The target is a GIY-YIG domain-containing protein from Halanaerobium saccharolyticum.

Target sequence: MNTIKIGNKTFEEWQEQWIEIGEYKNIDFSKYNKNIGIYKIILDKKVVYIGRATEYDNGGFRKRLSDYTRKSESARSYNSGKKLKQNIKNADIEIIIVGNDLAAVEITKRLEHLMIAIHWPKWNRN

Starting nanobody, numbered sequentially along the chain: QVQLQESGGGSVQAGGSLKLSCAASGRTLSKYAMGWFRQAPGQDREFVATILWDGFTYYADSVKGRFTISRDNAKNTGYLQMNSLKPEDTAVYYCAALGESDDDDGPSQFYWGQGTQVTVSS

Predicted structure:
Amino acid sequence: MNTIKIGNKTFEEWQEQWIEIGEYKNIDFSKYNKNIGIYKIILDKKVVYIGRATEYDNGGFRKRLSDYTRKSESARSYNSGKKLKQNIKNADIEIIIVGNDLAAVEITKRLEHLMIAIHWPKWNRN
Amino acid sequence: QVQLQESGGGSVQAGGSLKLSCAASGRTLSKYAMGWFRQAPGQDREFVATILWDGFTYYADSVKGRFTISRDNAKNTGYLQMNSLKPEDTAVYYCAALGESDDDDGPSQFYWGQGTQVTVSS
């Protein structure tokens, strides 16, 4: 078995760390202003997108997730970003909080890629 | 962008071995997580193995101990060594690269090869 750790946990242990934080439109993102990690966006009980927040000193999860409803046309202008802007208000959000420093950024990037590969979300495929 | 081409598929008896290759062009693989997926007839494409840019590997439970993923960045090529093959490993195998054109703000995107058939006879 693979017992290699990502930071202080195995990948299997990280898979147990998902936290349901509620429906997007009802979330108080200010609670997560300095936290970084990965997020799942869930529509109709299916994971449709996995992404990351890595700017621990510039808003963390708050900034990254709030960008999906920011009015600027250039924010999140990619195809998946546009789909998420159109649909995210009623989506359920789960996060894994990895930390709040530079070391946590590298852990976060590794987790994001592994979780995208395993969950195979439809909006990460393009 | 990155273009991927698989090779090395074929037919083999149960218990045999095959080595798949995935040659990349257009961009270097060194910035990409790279992986293998497979699809049997009538089924959804499923994850097989991945190798990250720093060499970390992860495998689906069904292939652990039998398959080994590797990469050679100098040749811009990924590999999947498949040992102790079983009839249930029969599928089209797709190479995938996962990365982004912009580090923190760009989307994570998959790039796919065309697939290579692996057939395992009992």

All structures and binding effects described here are computed, not measured.

## Mutant 1

The edits are D to S at position 54 and F to K at 56 in CDR2, and E to N at 100 in CDR3. Binder D54 forms a salt bridge with target R110, F56 rests on target I4, I6 and L114, and E100 grazes target R52. If these edits are introduced, the predicted verdict for binding is a large impairment.

The pose shifts. S54 and K56 both touch target I4, K56 pairs with target E12, and N100 remains peripheral. The new ion pair probably cannot repay the lost bridge and hydrophobic packing. The starting design remains the current lead.

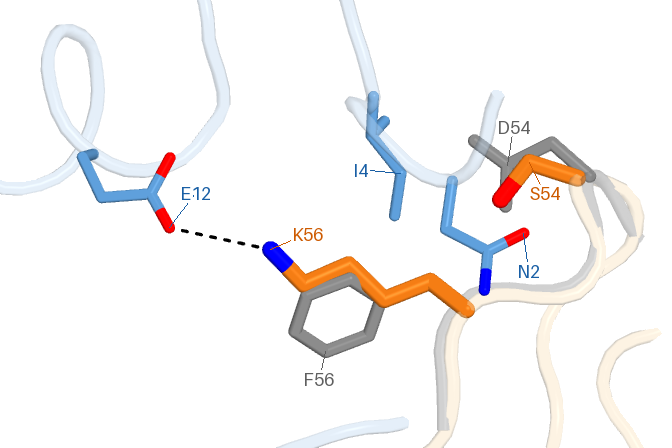
Edits at 54 and 56 near target N2, I4 and E12, with the old binder laid onto the new pose; close-ups show old side chains gray, new ones orange and target residues blue. In every panel, a dashed line is a polar contact in that particular model; the text counts only contacts that most of the models share.

## Mutant 2

This mutant takes F to L at position 56, Y to R at 58 and E to D at 100. Beside binder F56, Y58 covers target F11, L114 and I118, while E100 hardly engages. With these edits installed, the nanobody is predicted to be an inferior binder.

L56 and R58 keep some packing, but both lose target L114. R58 pairs with target E12, and D100 bonds to target R52 and H113 while nearing the like-charged E112. Uncovering L114 may outweigh the polar gains.

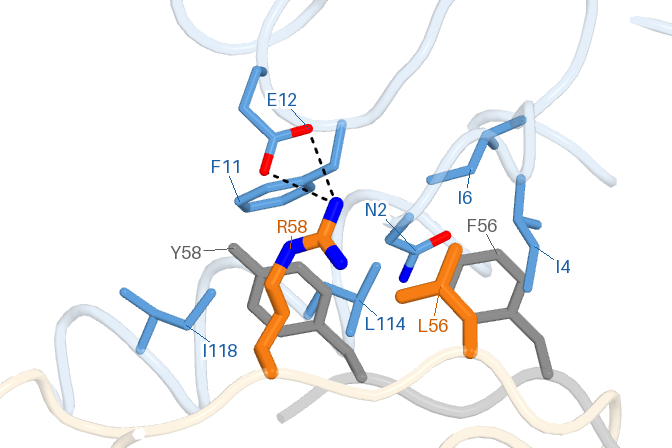
Edits at 56 and 58 beside target I4, I6, F11, E12, L114 and I118.

## Mutant 3

The edits are T to G at position 50, D to R at 54 and D to W at 103. Binder T50 brushes target L114, D54 pairs with target R110, and D103 has no stable partner. What this mutant does to predicted binding, relative to the current lead, is reduce it sharply.

It has no reliable placement on the target, so new contacts cannot be read. Repulsion between R54 and target R110 is plausible, but the other edits could contribute.

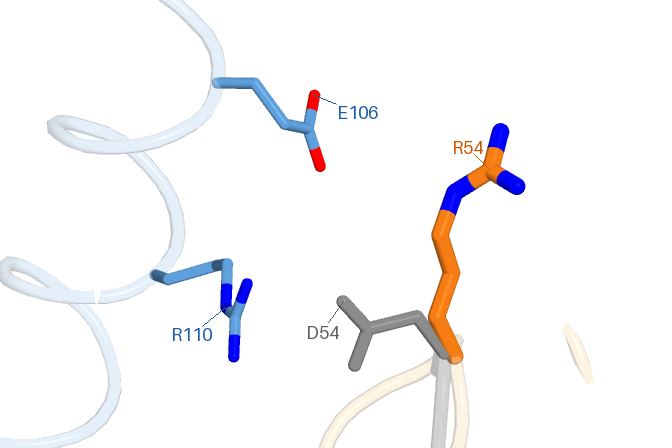
D to R at 54 near target E106 and R110, with the mutant laid onto the earlier pose.

## Mutant 4

Here the edits are F to D at position 56, Y to A at 58 and D to N at 105. The binder's two rings cover the hydrophobic patch around target L114, and its D105 pairs with target R64 while lying near the like-charged E55. If these edits are made, the expected verdict is weaker binding.

D56 turns to target R110, A58 scarcely reaches L114, and N105 only skims target R76 and Y78. Stripping the patch is a likely cost, as is losing the R64 bridge.

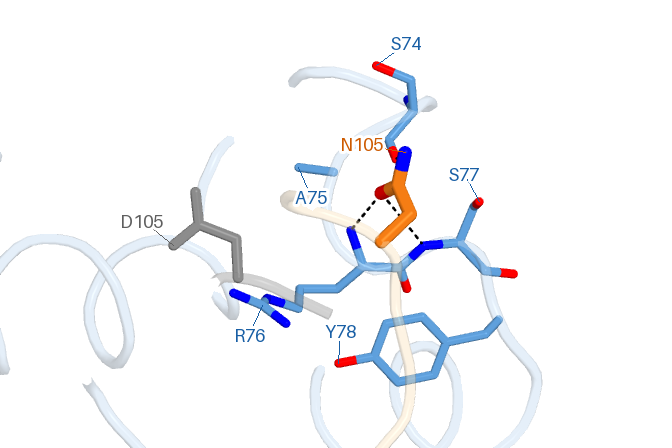
D to N at 105 beside target S74 to Y78, with the old binder laid onto the new pose.

## Mutant 5

The CDR2 edits are W to L at position 53, T to S at 57 and Y to D at 58. Binder W53 hydrogen-bonds to target E106 and lies against K109, R110 and H113. Binder T57 has no lasting contact, and Y58 sits on the hydrophobic patch. With these installed, the nanobody is modelled as a poorer binder.

The pose moves, L53 retains only target H113, and neither S57 nor D58 finds a steady partner. Lost packing at 53 and 58 probably matters more than the conservative edit between them.

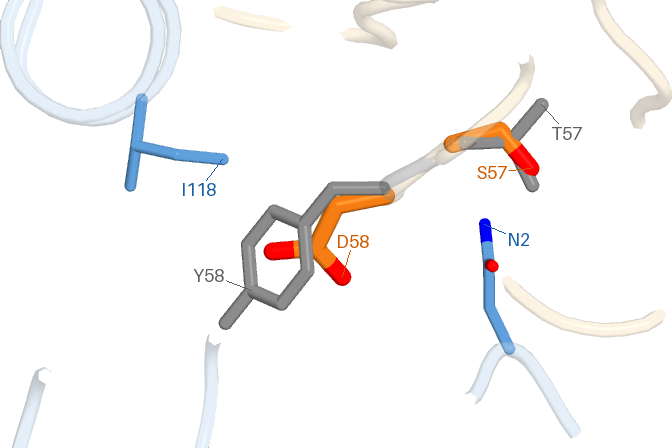
Edits at 57 and 58 near target N2 and I118, with the old binder laid onto the new pose.

## Mutant 6

The sole edit is Y to L at position 58, where the tyrosine contacts target F11, L114 and I118. What this does to predicted binding is improve it.

L58 touches the same residues, and binder P107 gains target Y49. The contacts do not fully explain the gain, but a compact aliphatic side chain may fit the patch more comfortably. This mutant becomes the current lead.

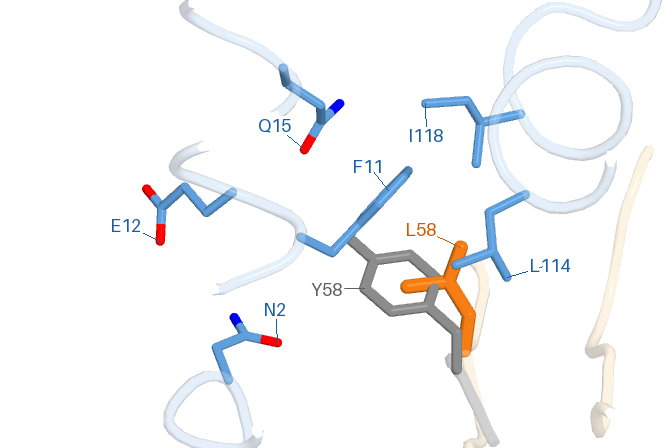
Y to L at 58 among target F11, L114 and I118.

## Mutant 7

The edits are T to H at position 50, D to G at 54 and F to L at 56. In the current lead, T50 hydrogen-bonds to target H113, D54 pairs with target R110, and F56 covers target I4, I6 and L114. If they are introduced, the computed verdict is severe impairment.

H50 lies on target A117 instead, G54 nearly leaves R110, and L56 again falls short of L114. These losses may add up, though no edit is isolated.

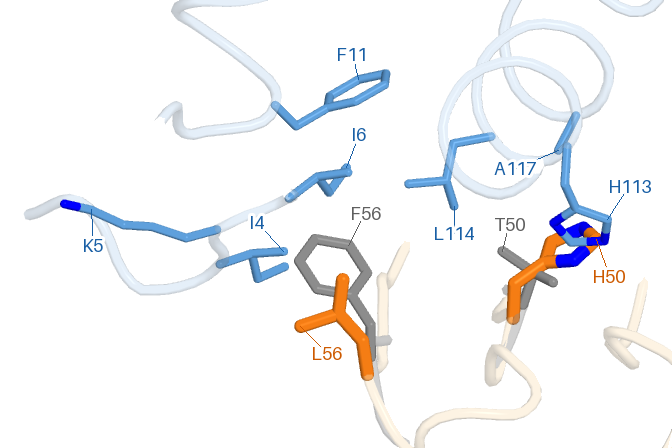
Edits at 50 and 56 with target I4, I6, H113, L114 and A117.

## Mutant 8

This mutant has F to H at position 56, L to F at 98 and P to A at 107. Binder F56 covers the hydrophobic patch, L98 meets target H113, and P107 lies against target Y49 and Y78. With these installed, the nanobody is predicted to be a far inferior binder.

H56 keeps target I4 and bonds to the K5 backbone, but loses I6 and L114. F98 adds target A117, while A107 loses Y49. A more polar ring on the patch and thinner CDR3 packing are both plausible causes.

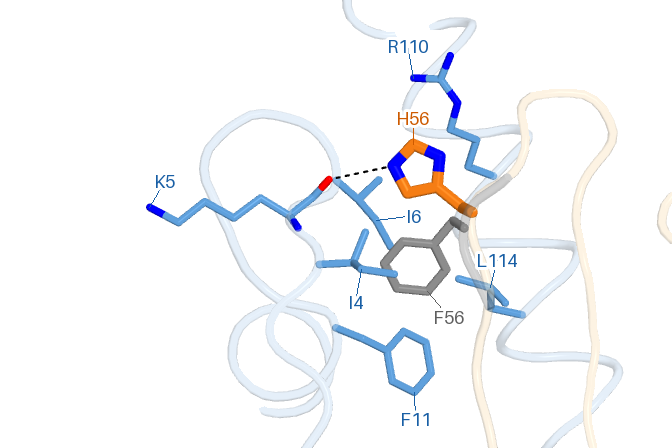
F to H at 56 near target I4, K5, I6 and L114.

## Mutant 9

The edits are T to M at position 50, D to I at 54 and D to E at 104. The old residues respectively hydrogen-bond to target H113, pair with R110 and graze R64. What the mutant does to expected binding is essentially nothing, and the current lead stays.

M50 nestles against target L114 and A117, I54 leans on target R110, and E104 just reaches target R52. The salt bridge at 54 therefore seems replaceable, perhaps because new packing compensates.

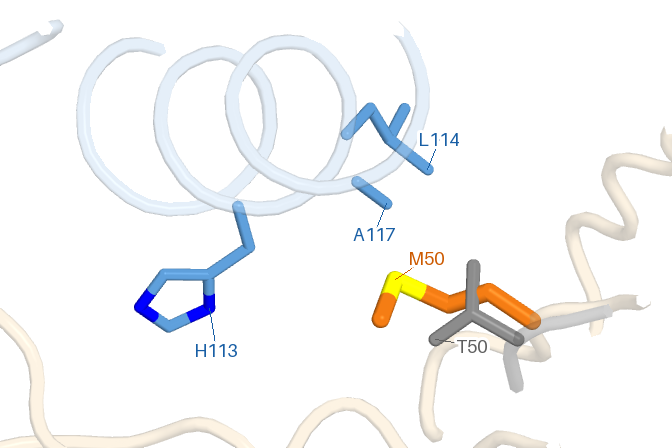
T to M at 50 beside target H113, L114 and A117.

## Mutant 10

The only edit is W to E at position 53, whose ring lies along target K109 and R110 in the current lead. If it is introduced, the predicted verdict is impairment.

E53 makes no salt bridge with either and only brushes target H113. This stretch of helix appears to favor a broad ring against its long side chains over an opposite charge.

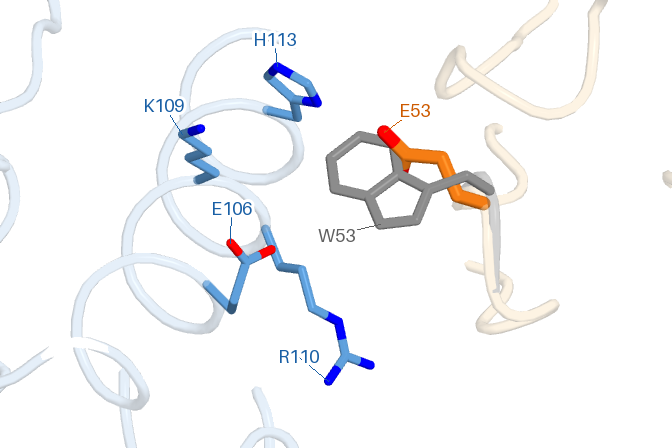
W to E at 53 with target E106, K109, R110 and H113.

## Mutant 11

The edit is L to D at position 58, where leucine covers target F11, L114 and I118. With it installed, the nanobody is expected to be a much weaker binder.

D58 holds no stable contact, the pose shifts, and binder A33 and F47 lose target H113 and A117 respectively. A short, charged side chain is costly to bury and probably cannot anchor CDR2 here.

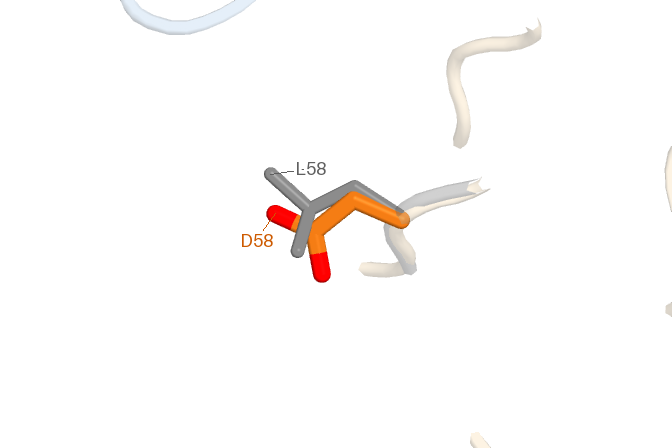
L to D at 58, with the old binder laid onto the new pose and no target residues drawn.

## Mutant 12

The edit is P to F at position 107, where proline touches target Y49 and Y78. What it does to modelled binding is strengthen it.

F107 settles against target R64, Y68 and R76, and the binder's G106 backbone bonds to target R52. The ring probably benefits from these aromatic and arginine surfaces. Binder D105 also moves away from the like-charged target D67, which may help. This mutant becomes the current lead.

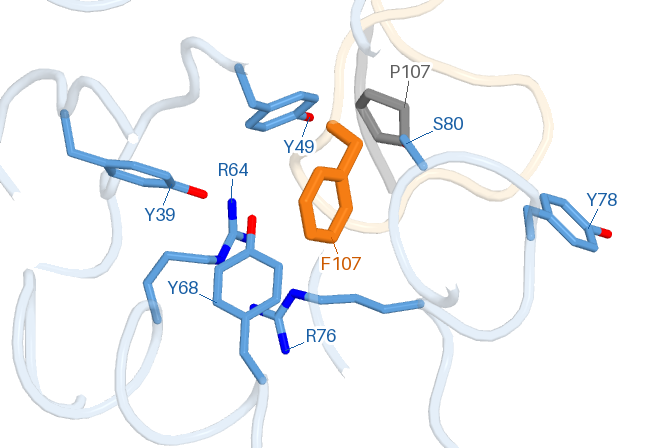
P to F at 107 among target Y49, R64, Y68, R76 and Y78.

## Mutant 13

The edits are L to F at position 58, F to H at 107 and F to L at 110. Binder L58 covers the hydrophobic patch, F107 meets target R64, Y68 and R76, and F110 spans target I116, W120 and N124. If these are introduced, the computed verdict is a large loss of binding.

F58 touches target N2 and F11 but leaves L114 and I118. H107 contacts only target Y78, and L110 only target W120. Packing thins at every edited site, so the cost may be shared.

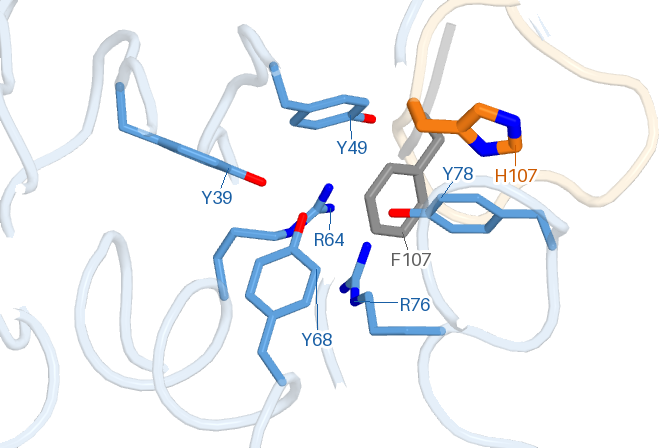
F to H at 107 among target R64, Y68, R76 and Y78.

## Mutant 14

This mutant takes L to F at position 58, D to Y at 105 and F to P at 107. Binder L58 sits on the patch, D105 makes a backbone hydrogen bond with target R64, and F107 lies against target R64, Y68 and R76. With these installed, the nanobody is predicted to be a far poorer binder.

F58 keeps the patch, Y105 bonds to target K63 and D67, and P107 touches target Y78. However, the pose shifts, and binder L52 and W53 lose target L114 and R110 respectively. The added bulk at 58 or 105 may unseat CDR2.

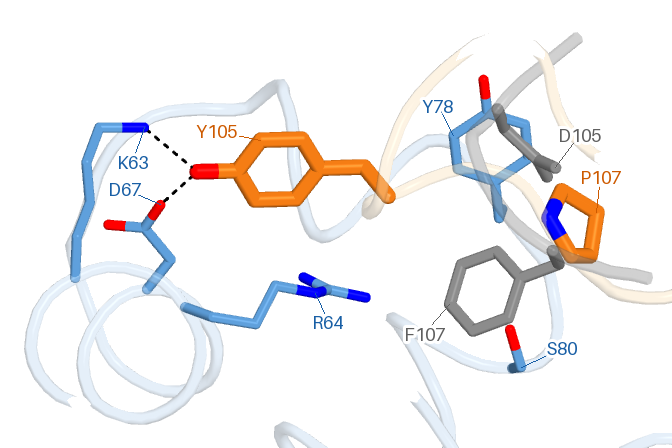
Edits at 105 and 107 near target K63, R64, D67 and Y78, with the old binder laid onto the new pose.

## Mutant 15

The edits are F to Y at position 56, F to P at 107 and S to P at 108. Binder F56 contacts target N2, I4, I6 and L114, F107 meets target R64, Y68 and R76, and S108 hydrogen-bonds to target R52 and E112. What the mutant does to predicted binding is improve it.

Y56 keeps its packing and adds a hydrogen bond to target N2. P107 returns to target Y49 and Y78, while P108 lies against target E112, H113 and I116 and may stiffen the loop. Since phenylalanine alone beat proline at 107, the gain probably involves 56, 108 or the paired prolines. This mutant becomes the current lead.

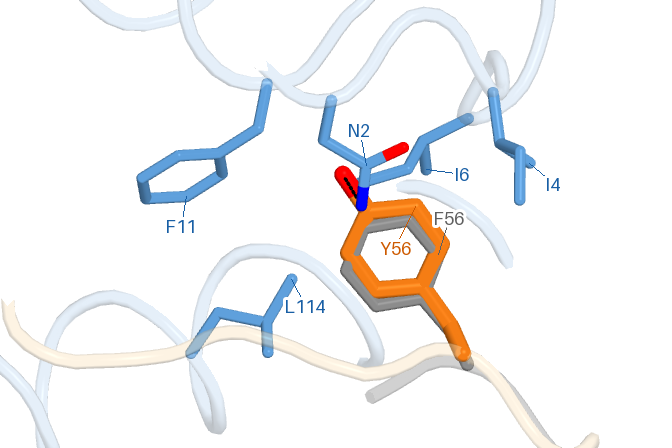
F to Y at 56 with target N2, I4, I6, F11 and L114.

## Mutant 16

The edit is L to E at position 52, where the binder's leucine rests on target R110 and L114. If it is introduced, the expected verdict is a large impairment.

E52 hydrogen-bonds to target H113 without pairing with R110, and binder A33, W53 and L98 each lose packing. A carboxylate here probably disturbs the close fit along the helix, and the edit is not kept.

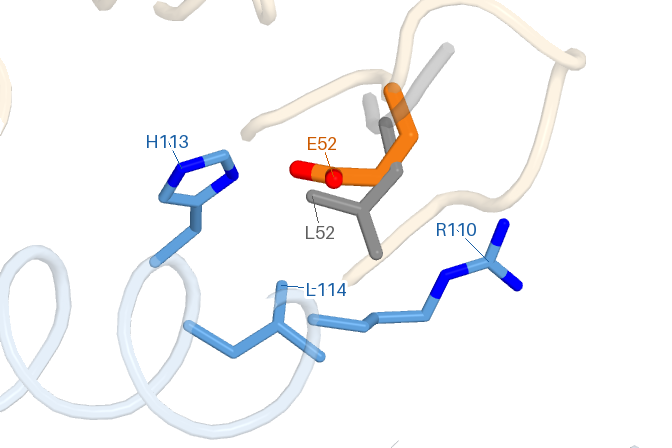
L to E at 52 beside target R110, H113 and L114.

## What the target wants

The best design is mutant 15, with F to Y at position 56, Y to L at 58 and S to P at 108. It is predicted to bind far better than the start, with a confidently modelled interface.

Final sequence: QVQLQESGGGSVQAGGSLKLSCAASGRTLSKYAMGWFRQAPGQDREFVATILWDGYTLYADSVKGRFTISRDNAKNTGYLQMNSLKPEDTAVYYCAALGESDDDDGPPQFYWGQGTQVTVSS

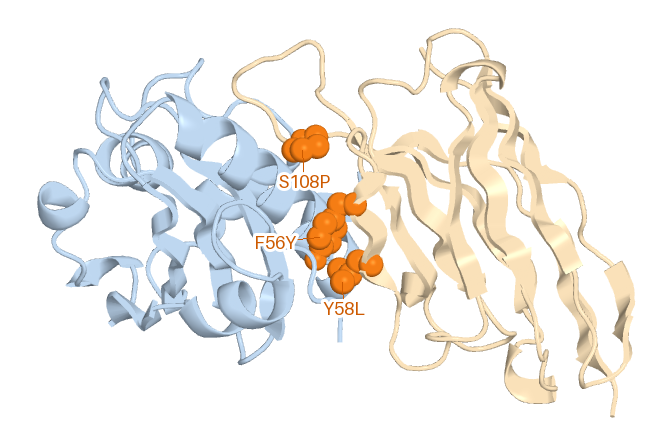
The final complex, with the target pale blue, the binder pale orange and side chains that differ from the start as orange spheres.

The predictions favor close hydrophobic packing on the target helix from E106 to I118 and on neighboring I4, I6 and F11. In the binder's CDR2, that means leucine at 52, tryptophan at 53, phenylalanine or tyrosine at 56, and leucine at 58. Binder D54 suits target R110, although isoleucine is tolerated alongside M50 and E104.

In CDR3, they favor phenylalanine at 107, or prolines at 107 and 108 together with Y56. In the final model, binder D105 pairs with target R64 and R76, while binder F110 and framework F37, F47 and W112 cover the area around target A117 and W120. None of these is tested alone.

The clearest thing to avoid is an acidic residue at binder position 52, 53 or 58, since each weakens predicted binding by itself. Smaller or charged residues at 56 and phenylalanine at 58 also fare poorly, though only in combination with other edits. The predictions favor polar contacts that come on top of existing packing, as with Y56, over those that replace it.